# Editing a nanobody against aminoglycoside 3'-phosphotransferase

The starting design is a nanobody modelled against aminoglycoside 3'-phosphotransferase, a bacterial antibiotic-resistance enzyme. Every structure and change in binding described here is computed rather than measured.

Target: MTALPGANACDSNLPPETKVTLIAKALSALHAARVETCPFDESLDRSIARAKENAAQGRVDESQFDERNIGRSSASLLRSLVRSRPSTQDLVVTHGDACLPNFILDDEQFSGLVDCARVGVADRYRDLALACRSIEYDLGEEWVTPFLQAYGIGRPDRQRLAFYRLLDEFF

Starting nanobody: QVQLQESGGGLVQPGGSLRLSCAASGFTLSRYDMRWYRQAPGEEREFVAFIRGRSGRTNYADSVKGRFTISRDNGKNTLYLQMNSLKPEDTAVYFCVAIFRPKSTSWGQGTQVTVSS

Predicted structure:
């Protein structure tokens, strides 16, 4: 993985619209993979159970919480997480840490994904939520909608985006 | 090599003021969200203030609103925390934190602030 040609999407000099198009294509390709090729279960029940365990074991670093969650306890956020659990899942092979530093771009092409330790079968929004967060931070909020459209989502599920963004706080 | 070095801590009477500095090297401070955290002995780290790198927008913990001001000098690559109307409960080690991306942070060594008892 460290031998991939190119630079990560944060350091690349490509225009933002090119970056979001490449990231969307990369995630679309990953999410089209056959789920039976991935032995790791990161579905809702498993992920919520791990979030509960991490909170109970003191493994949640509250100092790294997203701006909207600063000052709230892990216990308070966990109650919000459970209350907002989606009723359905659209299961695909997910990266699990789909942020711009993990996408390697080379000369207007996607070169590869790195830091794949969290790969698992989960709802596609597990990756979309983190990609949107990363795009917002590094490129600006105005690039979130173009990213989702390039991925193939015209009417994003805002509640699902919020849920998976919150879920990440526990890992 | 990313480095954050806090300074300006010390002993001050209740009602007094201090200005903390955090000199950054190895990165451009204005590109990234910056935060101040504090930790009193035996307590968990507590959020104090942040400044958003892209916009310069600021936010504060309720316990310090109106008393503390976060700011930066991009020419000196330095973050500041102006602390007014200090109270004994403000006694802590104060840490400067750079947020390079969610879950990827760099912390300074901290500077001690003691509001006299």
């Amino acid at each position: 993985m460290t031998a991939l040609p190119g630079a990560n999407a944060c350091d690349s000099n490509l225009p933002p619209e090119t970056k979001v198009t490449l990231i969307a294509k990369a995630l679309s390709a990953l999410h089209a993979a056959r789920v039976e090729t991935c032995p790791f279960d990161e579905s809702l029940d498993r992920s919520i159970a791990r979030a509960k365990e991490n909170a109970a074991q003191g493994r949640v670093d509250e100092s790294q919480f997203d701006e909207r969650n600063i000052g709230r306890s892990s216990a308070s956020l966990l109650r919000s997480l459970v209350r907002s659990r989606p009723s359905t899942q659209d299961l695909v092979v997910t990266h699990g840490d789909a942020c711009l530093p993990n996408f390697i771009l080379d000369d207007e092409q996607f070169s590869g994904l790195v830091d794949c330790a969290r790969v698992g079968v989960a709802d596609r929004y597990r990756d979309l939520a983190l990609a949107c967060r990363s795009i917002e931070y590094d490129l600006g909020e105005e690039w979130v909608t173009p990213f989702l459209q390039a991925y193939g989502i015209g009417r994003p599920d805002r509640q699902r985006l919020a849920f998976y963004r919150l879920l990440d706080e526990f890992f | 090599q990313v480095q954050l070095q806090e300074s300006g801590g010390g002993l001050v009477q209740p009602g007094g003021s201090l200005r903390l500095s955090c000199a950054a090297s190895g990165f451009t401070l204005s590109r990234y969200d910056m935060r101040w955290y504090r930790q009193a002995p035996g307590e968990e780290r507590e959020f104090v203030a942040f400044i958003r790198g892209r916009s310069g927008r600021t936010n504060y913990a309720d316990s310090v609103k109106g008393r503390f001001t976060i700011s930066r000098d991009n020419g000196k690559n330095t973050l500041y925390l102006q602390m007014n109307s200090l109270k004994p409960e403000d006694t802590a080690v104060y840490f400067c934190v750079a947020i390079f991306r969610p879950k990827s942070t760099s912390w300074g060594q901290g500077t001690q602030v003691t509001v006299s008892s």

Residues are numbered sequentially along each chain, not by an antibody scheme.

The binder's Asp33 and Ile99 hydrogen-bond through their backbones to Tyr137, on a target helix. Binder Arg35 and Tyr37 bond to the target's backbone around Ser63, while Arg52 and Arg57 form salt bridges with target Glu67. In CDR3, Arg101 pairs with target Asp97, and Lys103 reaches the backbone of target Asp168 and Phe171.

Each step edits the best design so far, called the parent.

## Step 1: Asp33Asn/Ile99Ser

What does Asp33Asn/Ile99Ser do across CDR1 and CDR3?

Prediction: The variant scores below the parent and has no reliable pose. Both original residues hydrogen-bond to target Tyr137 through their backbones. Removing a charge and a hydrophobic side chain may unsettle those backbone positions.

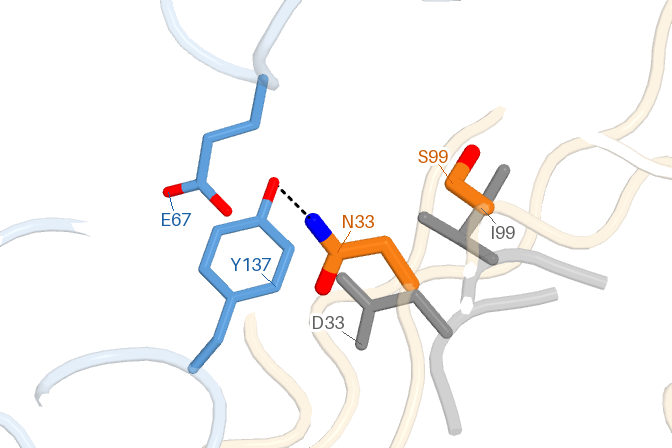
Asp33Asn/Ile99Ser near target Glu67 and Tyr137, with old side chains gray, new ones orange and target residues blue. Dashes in these pictures mark polar contacts in a single prediction; a bond that most other predictions lack is treated as absent in the text.

## Step 2: Arg101Met/Lys103Asn

How does CDR3 respond to Arg101Met/Lys103Asn?

Prediction: The modelled interaction gets weaker, and the binder's placement becomes uncertain. In the parent, Arg101 pairs with target Asp97 and Lys103 lies against target Asp168. Neutral replacements plausibly suit these acidic surroundings less well.

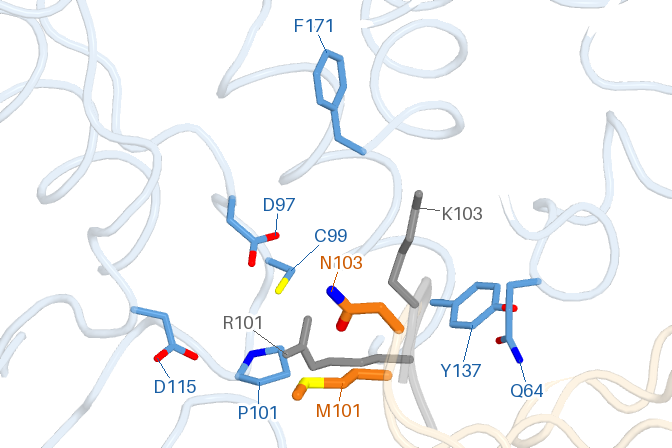
Arg101Met/Lys103Asn with target residues including Asp97, Pro101 and Phe171.

## Step 3: Ile99Leu/Ser104Lys

What follows from Ile99Leu/Ser104Lys, both in CDR3?

Prediction: Predicted affinity is higher, making this the new parent. Leu99 keeps the backbone bond to target Tyr137 and adds packing against it. Ser104 only grazes target Gln64, and Lys104 finds no lasting partner. Leucine's fit is the likelier explanation, though neither edit is tested alone.

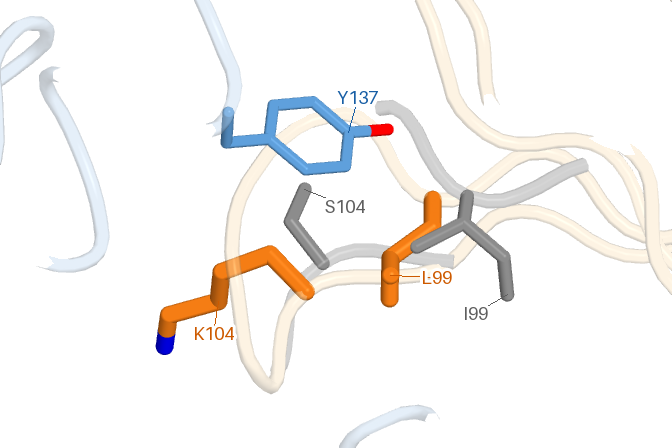
Ile99Leu/Ser104Lys with target Tyr137.

## Step 4: Asp33Asn/Thr105Asn

How does Asp33Asn/Thr105Asn compare with the parent?

Prediction: It underperforms badly in silico, with no dependable pose. The parent's Asp33 rests against target Tyr137, and its Thr105 hydrogen-bonds to target Gln64. Asn33 recurs from step 1, suggesting that aspartate matters, but the second edit could also contribute.

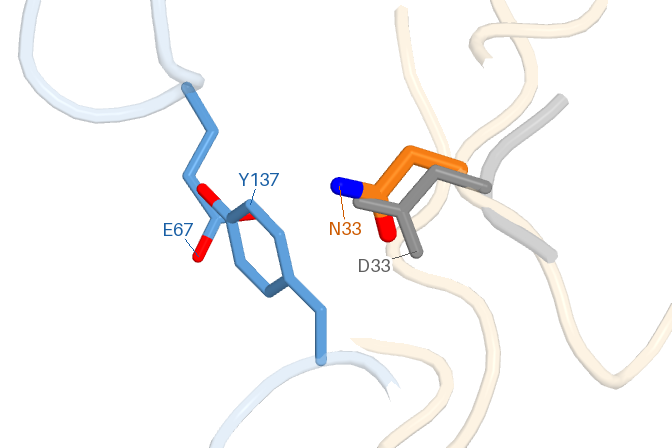
Asp33Asn with target Glu67 and Tyr137.

## Step 5: Asp33His/Leu99Ser

What happens with Asp33His/Leu99Ser?

Prediction: Predicted affinity is far lower, and the complex cannot be modelled confidently. Both original residues pack against target Tyr137. Histidine is bulkier than aspartate, while serine lacks leucine's hydrophobic surface, so either could spoil that fit.

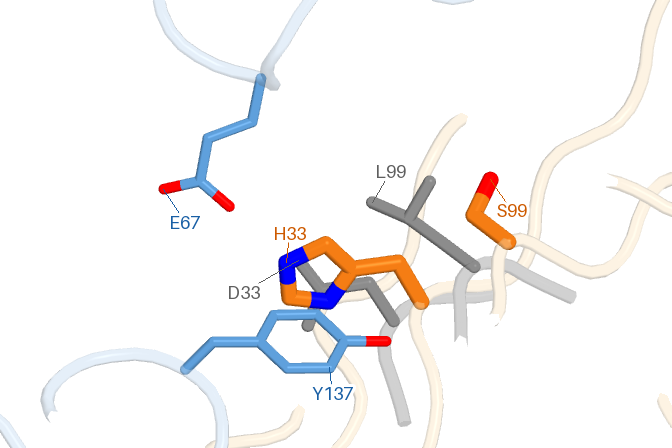
Asp33His/Leu99Ser with target Glu67 and Tyr137.

## Step 6: Arg54Met/Arg101Lys

What is the effect of Arg54Met/Arg101Lys, in CDR2 and CDR3?

Prediction: The pair is predicted to impair binding severely, leaving the pose unresolved. In the parent, Arg54 lies against target Asp138 and Leu139, and Arg101 against target Cys99 and Pro101. Neither replacement has arginine's flat guanidinium group, which may help it fit these surfaces.

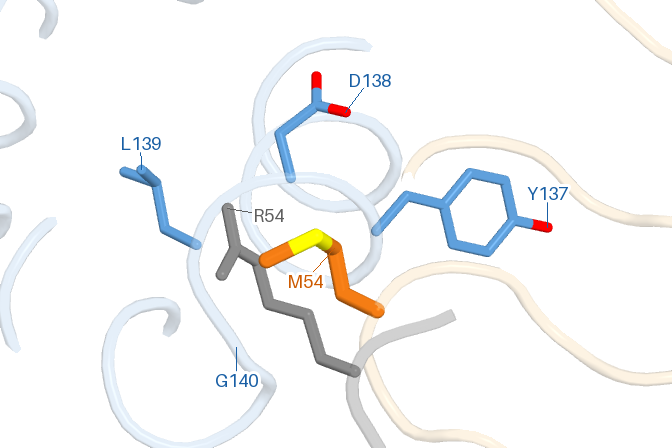
Arg54Met with target Tyr137, Asp138, Leu139 and Gly140.

## Step 7: Asn59Gly/Phe100Leu

Where does Asn59Gly/Phe100Leu leave the design?

Prediction: It outperforms the parent in silico, and both edits carry forward. Binder Asn59, in CDR2, only brushes target Glu67, and glycine has no stable contact. Leu100 stays as marginal to target Tyr137 as phenylalanine, while binder Arg54 stops packing on target Asp138. These contacts do not explain the gain.

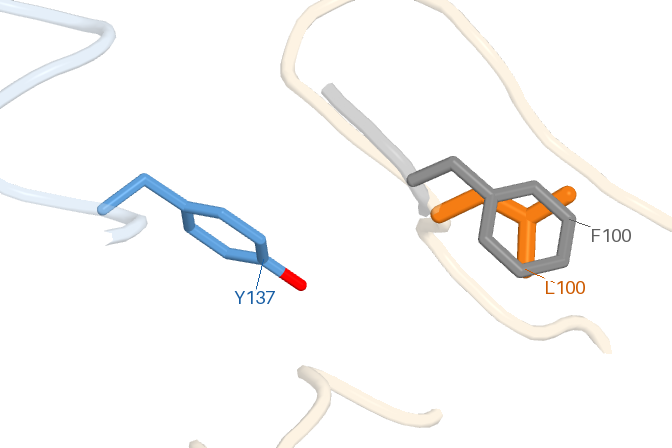
Phe100Leu with target Tyr137.

## Step 8: Leu99Ser/Leu100Phe

How do the neighbouring edits Leu99Ser/Leu100Phe fare?

Prediction: The modelled interaction gets much weaker, and no convincing pose emerges. Earlier parents accommodate Phe100 at the edge of the interface, so suspicion falls on Ser99, which is probably too small and polar to replace leucine against target Tyr137.

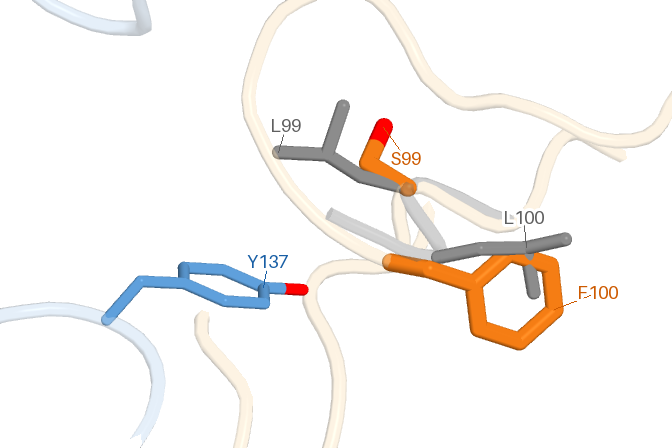
Leu99Ser/Leu100Phe laid onto the parent's pose, with target Tyr137.

## Step 9: Arg101Met/Pro102Gly

What does Arg101Met/Pro102Gly do to CDR3?

Prediction: This variant scores far below the parent. Met101 trades arginine's contact with target Pro101 for packing on target Cys99, Arg133 and Tyr137. Gly102 loses proline's packing on target Arg133 and Tyr137, and binder Leu99 stops packing on that tyrosine too. A more flexible, rearranged loop may outweigh gains such as a salt bridge from binder Arg31 to target Asp138.

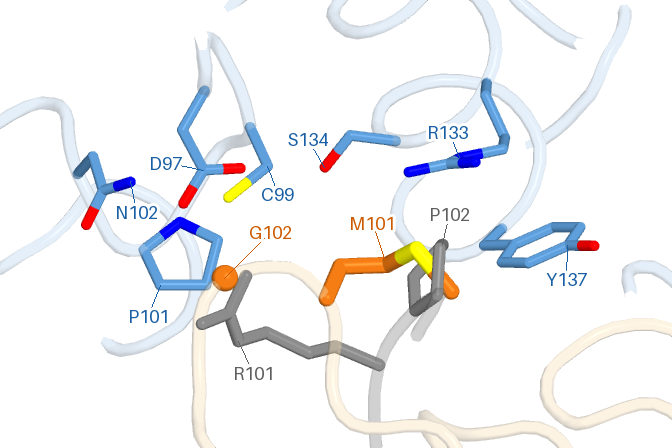
Arg101Met/Pro102Gly with target residues including Cys99, Pro101, Arg133 and Tyr137.

## Step 10: Arg54Lys/Thr105Lys

What comes of Arg54Lys/Thr105Lys?

Prediction: Predicted affinity is much lower, and the binder has no well-defined placement. The parent's Arg54 rests on target Gly140, while its Thr105 skims target Ser63 and Gln64. Lysine may lack the shape needed at 54, or crowd the target at 105.

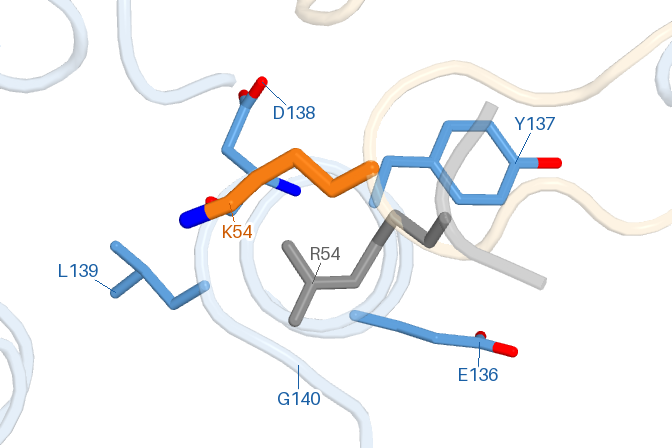
Arg54Lys with target residues Glu136 through Gly140.

## Step 11: Leu99Tyr/Leu100Val

How does the design take Leu99Tyr/Leu100Val?

Prediction: It underperforms by a wide margin in silico. Tyr99 packs on target Gln64 and Tyr137 and bonds to the Gln64 backbone, but lacks leucine's backbone bond to Tyr137. Val100 loses an already faint contact with that residue. The tyrosine's hydroxyl may draw position 99 away from a more useful hydrogen bond.

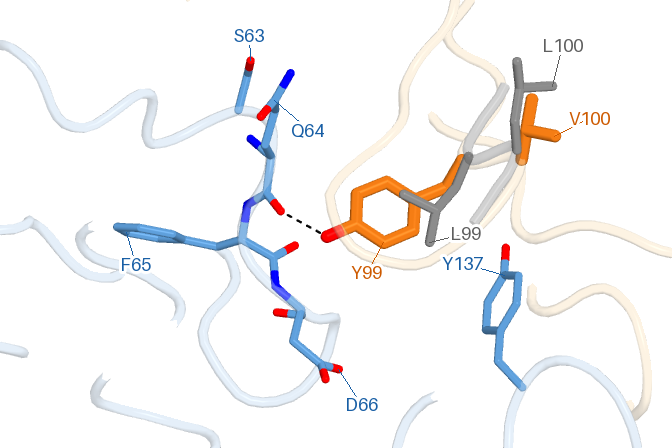
Leu99Tyr/Leu100Val with target Ser63 through Asp66 and Tyr137.

## Step 12: Arg57Trp/Thr105Ile

What results from Arg57Trp/Thr105Ile, in CDR2 and CDR3?

Prediction: The edits are predicted to impair binding greatly. Trp57 gives up arginine's salt bridge to target Glu67 and finds no steady partner. Ile105 engages target Gln64 and Ile70 more closely than threonine, but the pose shifts. Binder Arg35 now pairs with Glu67 and loses its backbone bonds to target Ser63 and Phe65, apparently a poor exchange.

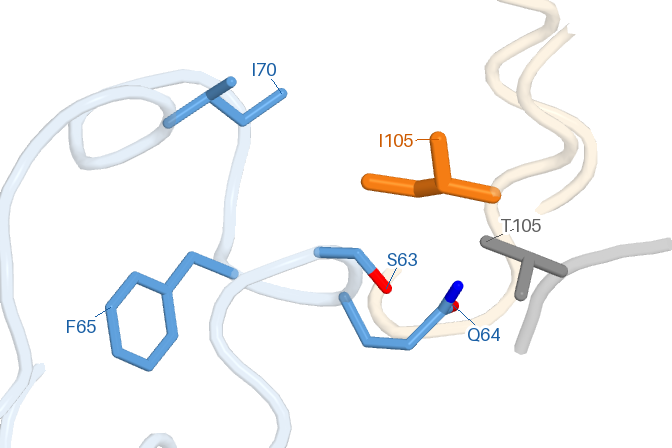
Thr105Ile with target Ser63, Gln64, Phe65 and Ile70.

## Step 13: Arg35Asn/Lys103Asn

How does Arg35Asn/Lys103Asn affect the complex?

Prediction: The variant scores well below the parent, and its pose is uncertain. The parent's Arg35, in CDR1, bonds to the target backbone at Ser63 and Phe65. Its Lys103 bonds to the backbone of target Asp168 and Phe171 and forms a salt bridge with Asp168. Short, neutral asparagine probably cannot reproduce these interactions.

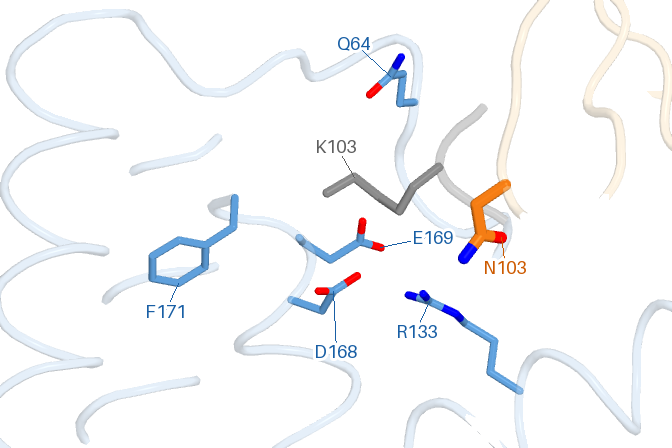
Lys103Asn laid onto the parent's pose, with target residues including Asp168, Glu169 and Phe171.

## Step 14: Tyr32Gly/Arg52Tyr

What does Tyr32Gly/Arg52Tyr bring to CDR1 and CDR2?

Prediction: The modelled interaction gets weaker. Tyr52 packs on target Glu67 and Tyr137 and bonds to target Glu136, but forfeits arginine's salt bridge to Glu67. Gly32 loses its contact with target Tyr137, and binder Leu99 and Pro102 also stop packing there. Either the missing charge or the looser packing could be responsible.

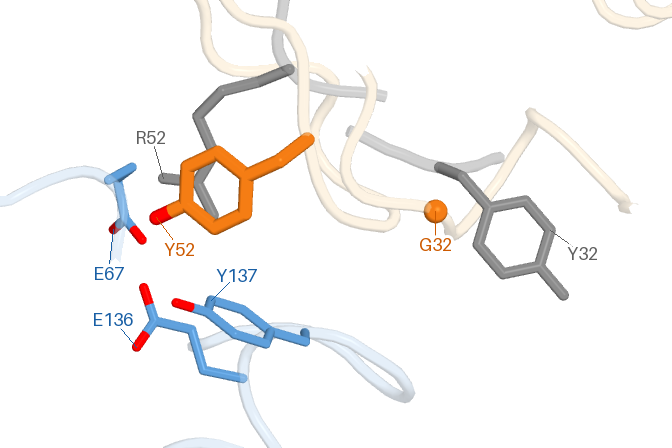
Tyr32Gly/Arg52Tyr with target Glu67, Glu136 and Tyr137.

## Step 15: Arg52Lys/Leu100Val

How does Arg52Lys/Leu100Val perform?

Prediction: It scores above the parent and replaces it. Lys52 preserves the packing and salt bridge with target Glu67, suggesting that either positive side chain serves. Val100 remains peripheral to target Tyr137, and binder Lys103 gains packing on target Glu169. These small differences do not clearly explain the improvement, but they suggest Tyr99 is the costly edit in step 11.

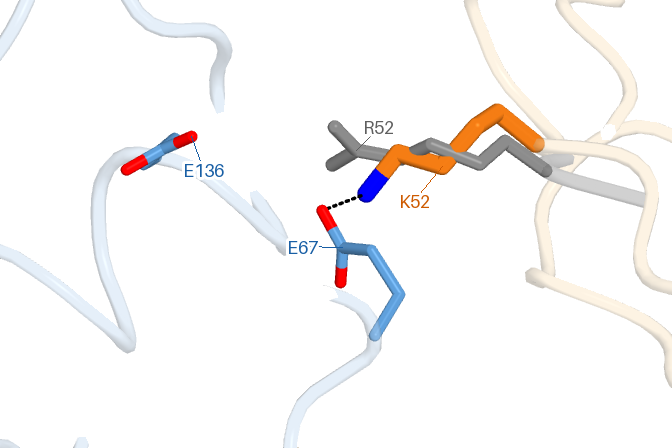
Arg52Lys with target Glu67 and Glu136.

## Step 16: Val100Leu/Arg101Lys

What changes with Val100Leu/Arg101Lys?

Prediction: Predicted affinity is lower. Position 100 still only grazes target Tyr137, and Lys101 packs on target Pro101 as arginine does. Binder Lys103 gains a salt bridge to target Asp168, but loses its contact with target Glu169 and its backbone bond to target Phe171. The cost may be indirect, and cannot be assigned to either edit.

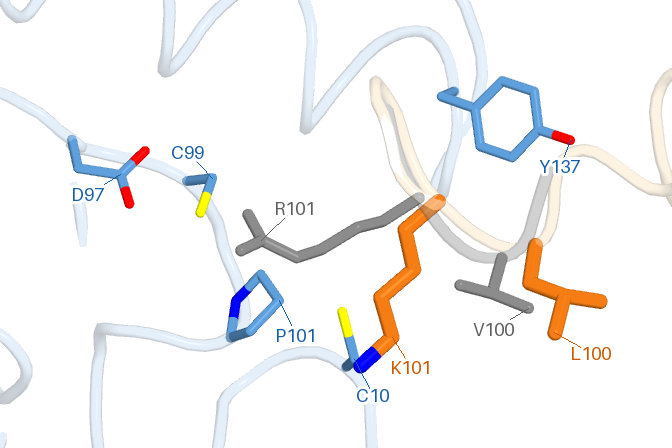
Val100Leu/Arg101Lys with target residues including Cys99, Pro101 and Tyr137.

## Step 17: Tyr32Ile/Leu99Phe

What is the effect of Tyr32Ile/Leu99Phe?

Prediction: The pair is predicted to improve binding and is kept. Phe99 shifts its packing from target Tyr137 to Gln64 while retaining the backbone bond to Tyr137 that Tyr99 lacks. Ile32 touches that residue more lightly than tyrosine does, and binder Lys103 gains packing and a backbone bond with target Gln64. A ring without a hydroxyl may suit position 99, though Ile32 could share the credit.

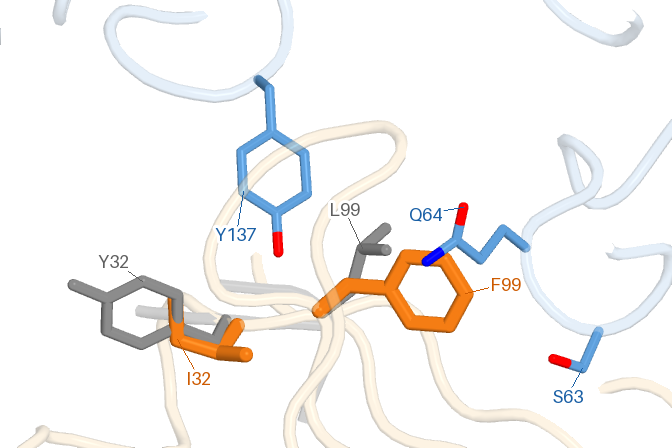
Tyr32Ile/Leu99Phe with target Ser63, Gln64 and Tyr137.

## The resulting design

The step 17 design is the best overall, carrying Tyr32Ile/Arg52Lys/Asn59Gly/Ile99Phe/Phe100Val/Ser104Lys. Its interface is confidently modelled, and its predicted affinity is far higher than the starting design's.

Final nanobody: QVQLQESGGGLVQPGGSLRLSCAASGFTLSRIDMRWYRQAPGEEREFVAFIKGRSGRTGYADSVKGRFTISRDNGKNTLYLQMNSLKPEDTAVYFCVAFVRPKKTSWGQGTQVTVSS

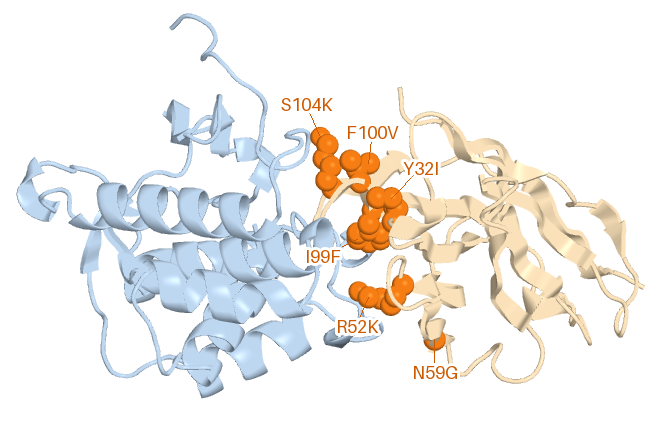
The whole final complex, with the target pale blue, the binder pale orange and side chains that differ from the start as orange spheres.

## What this target wants

The predictions favor a binder that holds target Tyr137 through Asp33, Pro102 and the backbone of position 99. A hydrophobic side chain suits position 99, with leucine or phenylalanine appearing in improved designs.

They also favor long, positive side chains facing the target's acids and backbone. Lysine or arginine at binder position 52 joins Arg57 in pairing with target Glu67. Binder Arg35 bonds to target Ser63 and Phe65, Arg54 covers target Tyr137 through Gly140, Arg101 rests on target Pro101, and Lys103 reaches target Gln64 and Asp168. Framework Tyr37, Phe47 and Trp107 add packing around target Ser63 and Ile70. Binder positions 32, 59, 100 and 104 end up peripheral and accept some change.

Because the edits come in pairs, each preference is an inference. The predictions argue against serine or tyrosine at 99, replacing Asp33, Pro102 or Thr105, removing the positive charges above, and substituting lysine for Arg54 or Arg101. New contacts appear to be a poor trade when they cost the backbone bonds around target Ser63 or Tyr137.